A nanobody against a bacterial lipoprotein-sorting protein

The surface this nanobody covers is a face of β-strands on the outer membrane lipoprotein-sorting protein of Terrabacteria group bacterium ANGP1. It has a hydrophobic patch, with a lysine at one edge and a cluster of acidic residues on the other side. Nothing here has been assayed: the structures and all effects on binding are computed predictions.

The target sequence is MAAAAAMMVAVGLPGERAAAQVPSPDEIIARVSEASASISGIADAAFKLWIKKPVTERPNCVFSGTLRLDQGRQTLTVEERTAGTFCWAVNQYVVGRLFEASEPVGAFLSRFDLTVLGQKLVDDDRYYLVQGKARDPKNNPRGLIAWIDYDRGLVIDGTLQYGWGTIDAEQRYSLINGVWVLTEQVLHSAKFDATLDASYSNFRFASP

The starting nanobody is EVQLVESGGGLVQAGGSLRLSCVASGINMRRSRFAWYRQPPGNERDWVATIGRLETLEADSVKGRFTVSRDNAKNTLYLQMNSLEPEDTATYYCWDMSREIWGQGTLVTVSS

Numbering runs sequentially along each chain, not by an antibody scheme. At the outset, binder W47, T50, L57, W95 and M97 cover the patch formed by target L117, L129, I145 and W147, while binder R33 and R53 pair with target D157, D168 and E170. Each mutant is compared with the template, meaning the best design so far.

With M97I, in CDR3, the predicted grip on the target tightens. The methionine rests against target I145, and the isoleucine keeps that contact while also reaching T159. A stiffer, branched side chain probably suits this spot on the sheet. The mutant becomes the template.

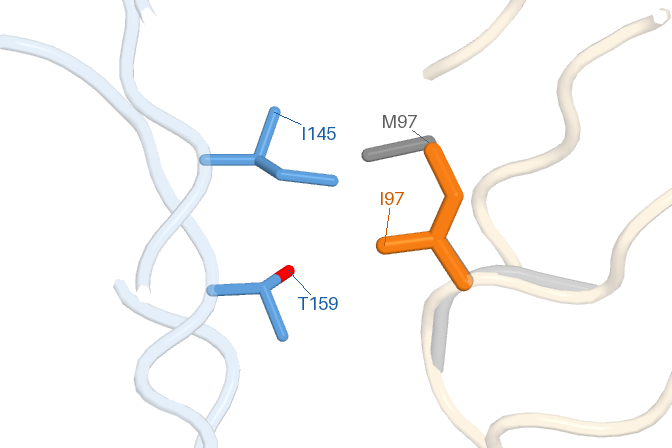
M97I beside target I145 and T159, with the old side chain in gray, the new one in orange and target residues in blue. These views use one predicted model apiece and draw its polar contacts as dashes; the text goes by what most predictions agree on, which may be fewer bonds.

Introduced into CDR3, E100D leaves the predicted affinity about the same. The shorter acid gives up the salt bridge to target R142 and only grazes Q161 and T166, so that ion pair seems to be worth little. The template keeps E100.

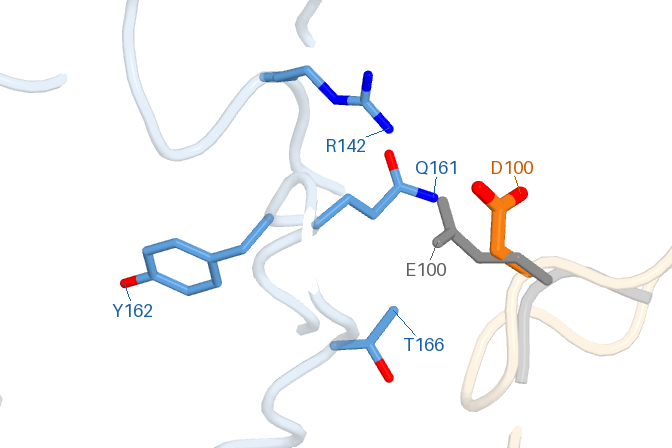
E100D with target R142, Q161, Y162 and T166.

R33W, in CDR1, is predicted to be strongly affinity-reducing. The arginine forms salt bridges with target D157 and D168 and hydrogen bonds with T159 and the backbone of G158 and A169. Tryptophan spreads across L129, I145 and W147 but replaces none of those polar bonds, probably leaving the acids covered without a partner. R33 stays.

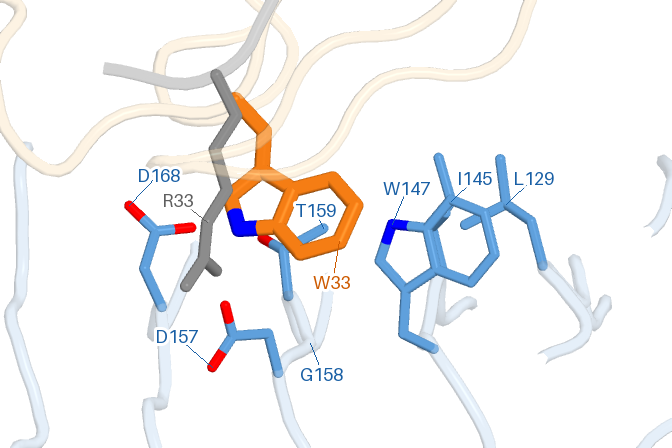
R33W among target L129, I145, W147, D157, T159 and D168.

The G52T mutant is predicted to bind more strongly than the template. Glycine makes no lasting contact from this CDR2 position, whereas the threonine hydroxyl hydrogen-bonds to target D157. It may also steady the loop. T52 is carried forward.

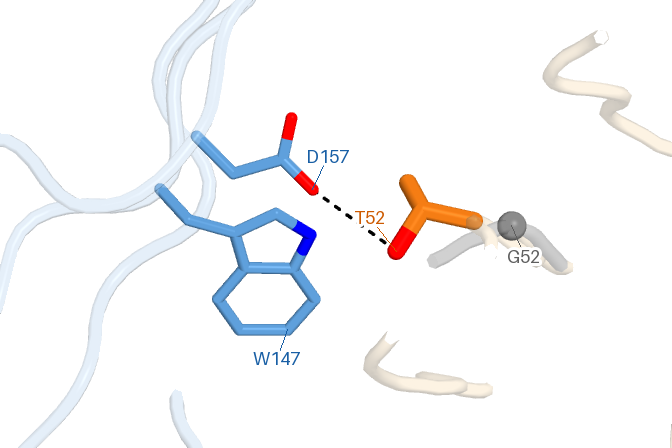
G52T near target W147 and D157.

L57S, also in CDR2, seems to hurt predicted binding badly. The leucine lies across target G118, K120, L129 and W147, and serine touches only W147. A small polar group is presumably a poor cover for this hydrophobic patch, and L57 is retained.

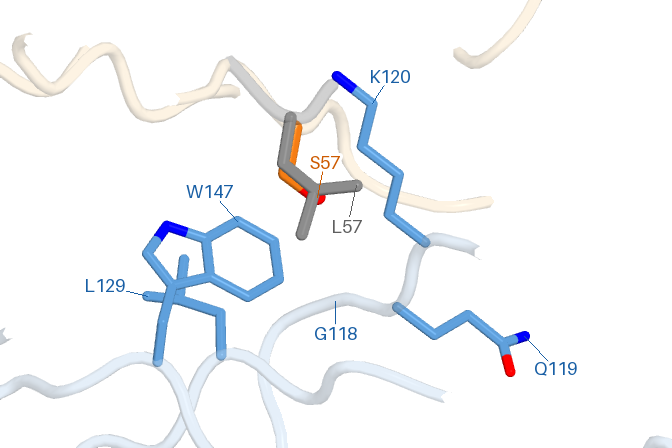
L57S against target G118, K120, L129 and W147.

With R53K/E55L/E58Y, the modelled grip loosens. K53 preserves the salt bridge to target E170, and L55 trades a salt bridge with K120 for nonpolar contact with K120, V122, Y127 and W147. Position 58 stays off the target, while binder K63 loses its hydrogen bond to the Q119 backbone. This mutant cannot tell us which mutation is responsible, and it is dropped.

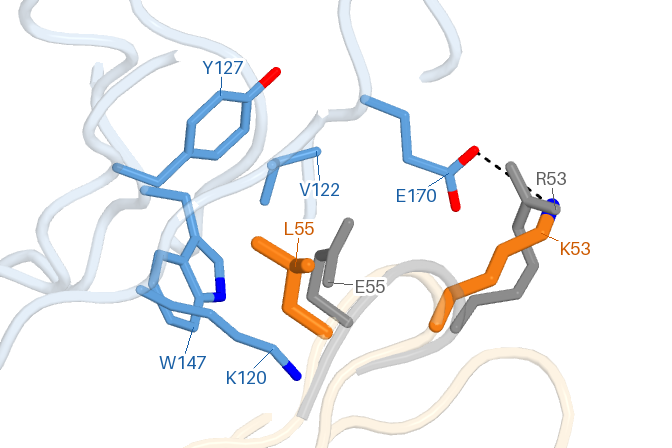
E55L and R53K with target K120, V122, Y127, W147 and E170.

On introducing T56D, the computed affinity is compromised. The backbone hydrogen bond to target K120 remains and the aspartate adds a salt bridge to it, so the contacts alone do not explain the loss. Binder E55 already pairs with that lysine, and an adjacent acid may simply crowd the charge. The template is unchanged.

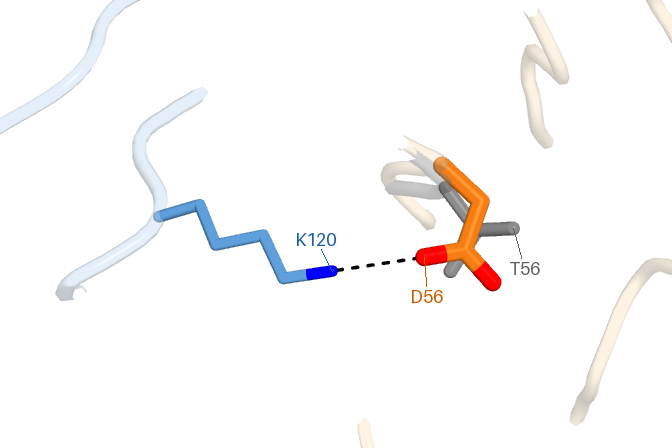
T56D beside target K120.

R33W/L54R/E55L comes out as affinity-enhancing in the prediction. W33 again gives up the arginine's polar bonds and lies over target I145, D157, G158 and T159. This time R54, replacing a leucine that made no lasting contact, pairs with D157 and E170 and bonds to the Q171 backbone, despite the like charge of R172 nearby. L55 settles against K120, V122, Y127 and W147.

My reading is that R54 takes over at the acidic cluster and makes the tryptophan affordable. However, L55 arrives with it and T52 is new since R33W was tried alone, so the credit cannot be assigned. All three mutations enter the template.

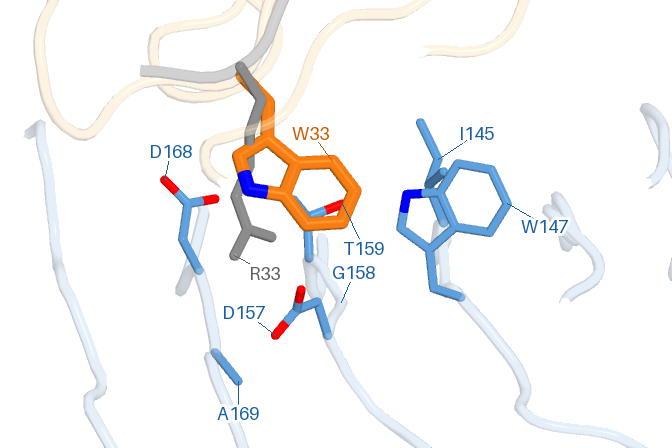
R33W with target I145, W147, D157, G158, T159 and D168.

The M29I/R53K/L57A mutant is expected to bind about as strongly as the template. Position 29 stays clear of the target, and K53 still pairs with target E170. Alanine at 57 keeps only W147, but binder W47 picks up G118 and L129, which may compensate. Given the result with serine, a small residue here seems tolerable only in some settings. None of these mutations is kept.

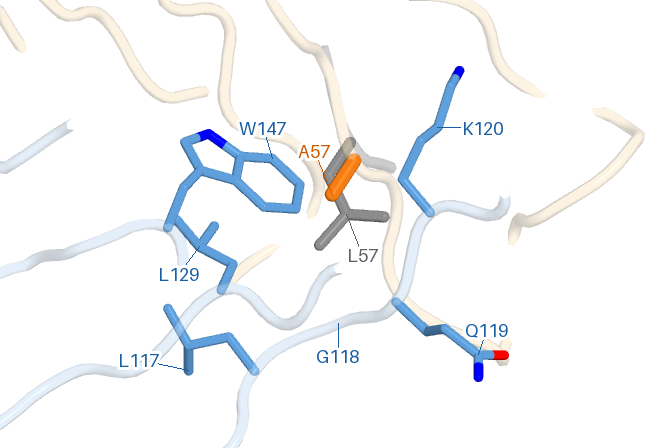
L57A with target L117, G118, K120, L129 and W147.

T50N/S98A/R99M appears to hurt predicted binding severely. N50 still touches target L129, though it puts an amide against a hydrophobic residue. A98 loses the hydrogen bonds to T166 and D168, M99 lets go of A190, and binder W47 comes off L117. Any of these could contribute, and the template stands.

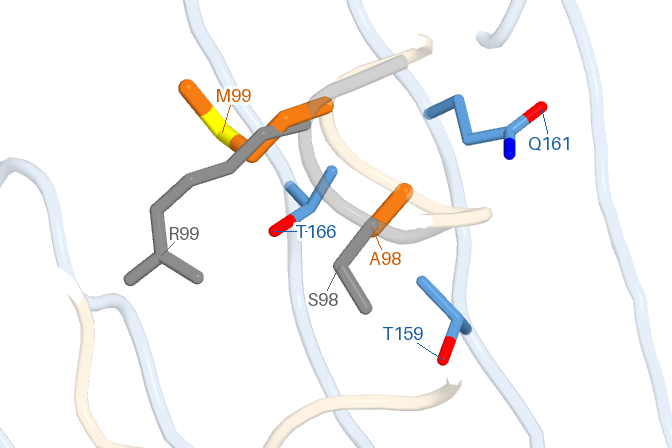
S98A and R99M near target T159, Q161 and T166, with the old binder laid onto the new pose.

With L57Q, the predicted grip loosens. Glutamine keeps contact with target G118 and W147 and gains a hydrogen bond to the Q119 backbone, but no longer reaches L129. Although binder W47 picks up L129, the new bond apparently does not repay the loss of leucine's nonpolar bulk. L57 stays.

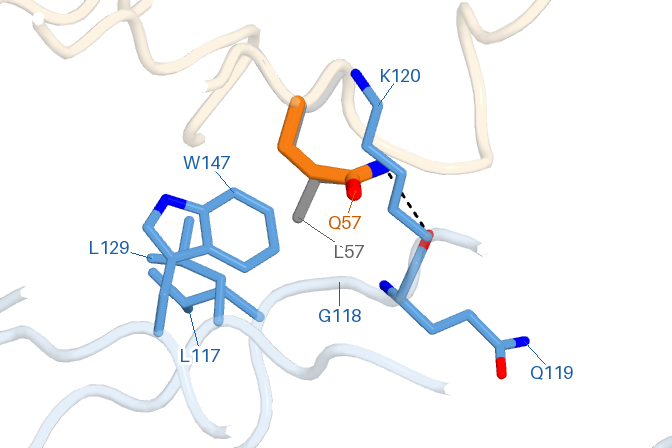
L57Q among target G118, Q119, L129 and W147.

Introducing E58Y sharply compromises the modelled affinity. Neither side chain makes lasting contact with the target, so there is no direct explanation. Binder L55 loses target V122 and T56 loses a hydrogen bond to K120, hinting at a disturbed CDR2. The same mutation may have weighed on R53K/E55L/E58Y. E58 is retained.

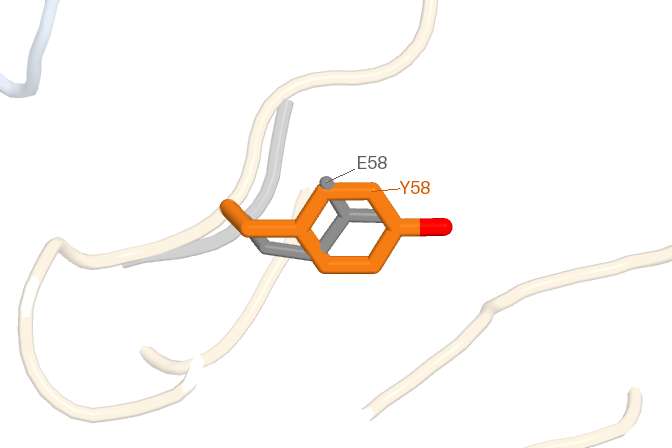
E58Y, with no target residue close enough to be drawn.

R30K/T56D/R99H is predicted to be affinity-enhancing. Position 30 remains off the target, H99 touches target A190 as the arginine did, and D56 adds a salt bridge to K120. Elsewhere, binder W33 gains contact with D168 and R54 bonds to the I156 backbone. With E55 now replaced, D56 no longer competes with that acid for the lysine, which could explain the contrast with T56D alone, though its share is not isolated. This mutant becomes the template.

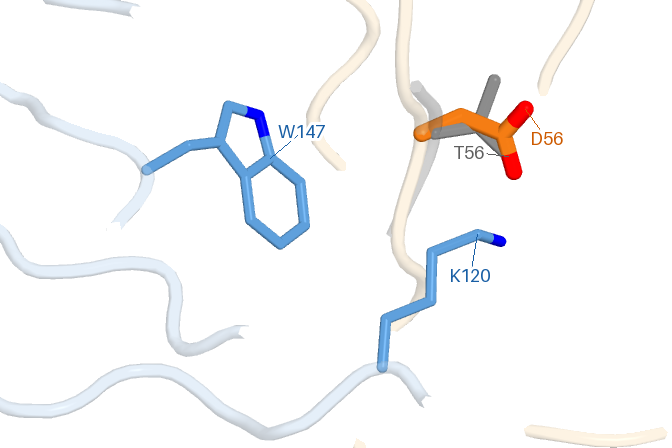
T56D with target K120 and W147.

The R53N/D56N/S98A mutant is predicted to bind far less strongly than the template. N53 reduces the salt bridge with target E170 to a hydrogen bond, N56 keeps only the backbone bond to K120, and A98 again loses the bonds to T166 and D168. Polar anchors weaken across the interface at once, so I cannot single one out. The mutant is discarded.

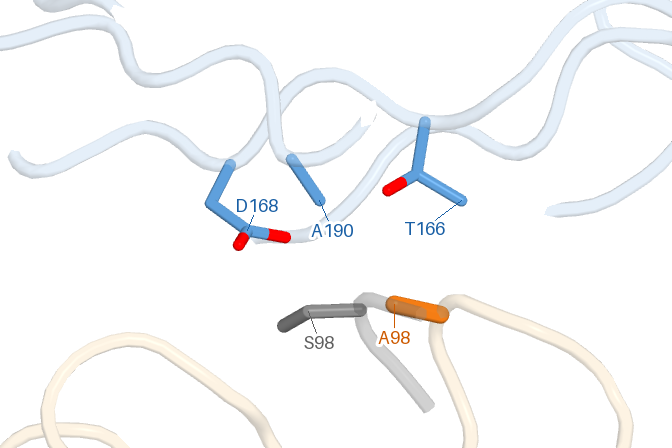
S98A near target T166, D168 and A190.

W33A/D56E/S98E seems to hurt binding in the model. Alanine abandons everything the tryptophan covered, including target I145, W147 and T159, while E56 preserves the pairing with K120. E98 exchanges the hydrogen bond to D168 for one to H188 and brings a negative charge toward the acidic cluster. The vacated space and that charge are both plausible causes. The template is kept.

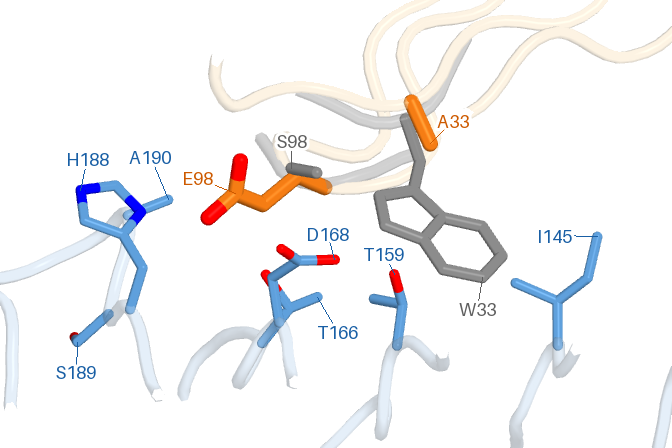
W33A and S98E with target I145, T159, T166, D168, H188 and A190.

With L55F/D56N/L57Q, the computed grip loosens. F55 covers the same target residues as the leucine and adds V122, N56 forfeits the K120 salt bridge, and Q57 again trades L129 for the Q119 backbone. Since L57Q lowers predicted affinity by itself, this says little about phenylalanine at 55. None is carried forward.

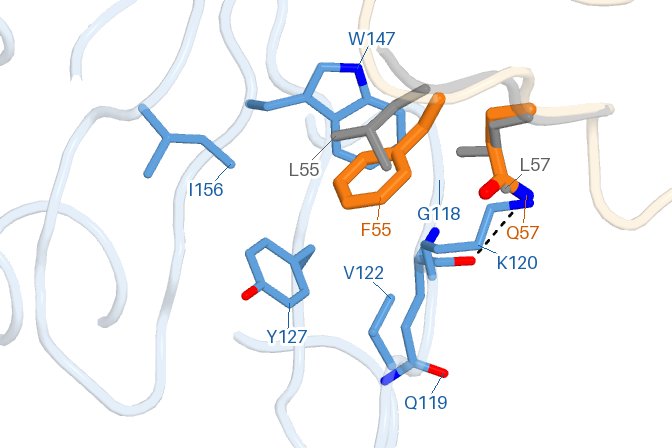
L57Q and L55F with target G118, Q119, K120, V122, Y127 and W147.

When S98T is introduced, the predicted affinity is conserved. Threonine keeps the hydrogen bonds to target T166 and D168 and also leans against D168. The hydroxyl is probably what counts, with the extra methyl adding little. S98 stays.

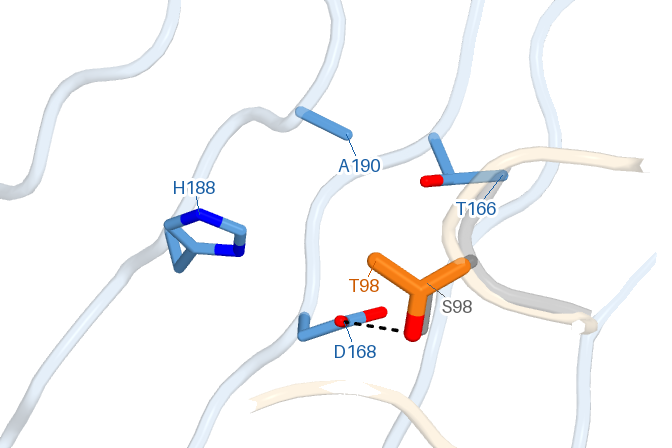
S98T with target T166, D168, H188 and A190.

The best design overall carries R30K/R33W/G52T/L54R/E55L/T56D/M97I/R99H. It is predicted to bind far better than the starting nanobody, and its interface is modelled with confidence.

Its sequence is EVQLVESGGGLVQAGGSLRLSCVASGINMKRSWFAWYRQPPGNERDWVATITRRLDLEADSVKGRFTVSRDNAKNTLYLQMNSLEPEDTATYYCWDISHEIWGQGTLVTVSS

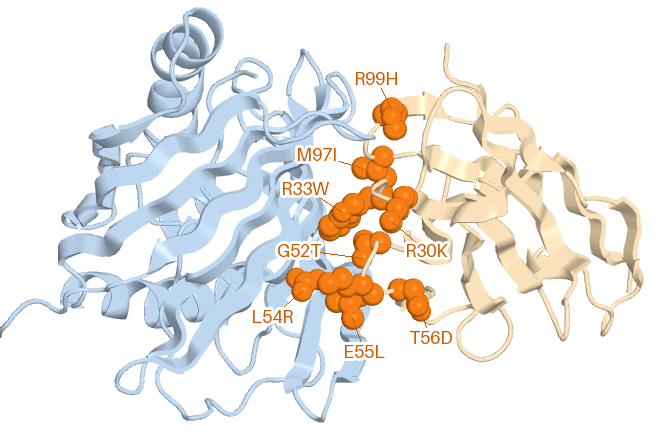
The final complex, with the target in pale blue, the binder in pale orange and side chains that differ from the start as orange spheres.

The predictions favor nonpolar cover over target L129, I145 and W147, with charged partners on either side. In the binder, that means leucine at 57 and isoleucine at 97, supported by W33, W47 and L55. Target D157 and E170 are best met by positive side chains, here R54 and R53, and tryptophan at 33 is favored only in designs that also have R54 and L55. Threonine is preferred to glycine at 52. Target K120 appears to suit one acid from 55 or 56, and D168 a small hydroxyl-bearing residue at 98, while the salt bridge from 100 looks dispensable.

The predictions argue against polar residues at 57, adjacent acids at 55 and 56, and removing R33 without another partner for the acidic cluster. Mutants that strip the hydroxyl from 98 also fare poorly, though always alongside other mutations. Tyrosine at 58 is disfavored too, even though that position makes no lasting contact with the target.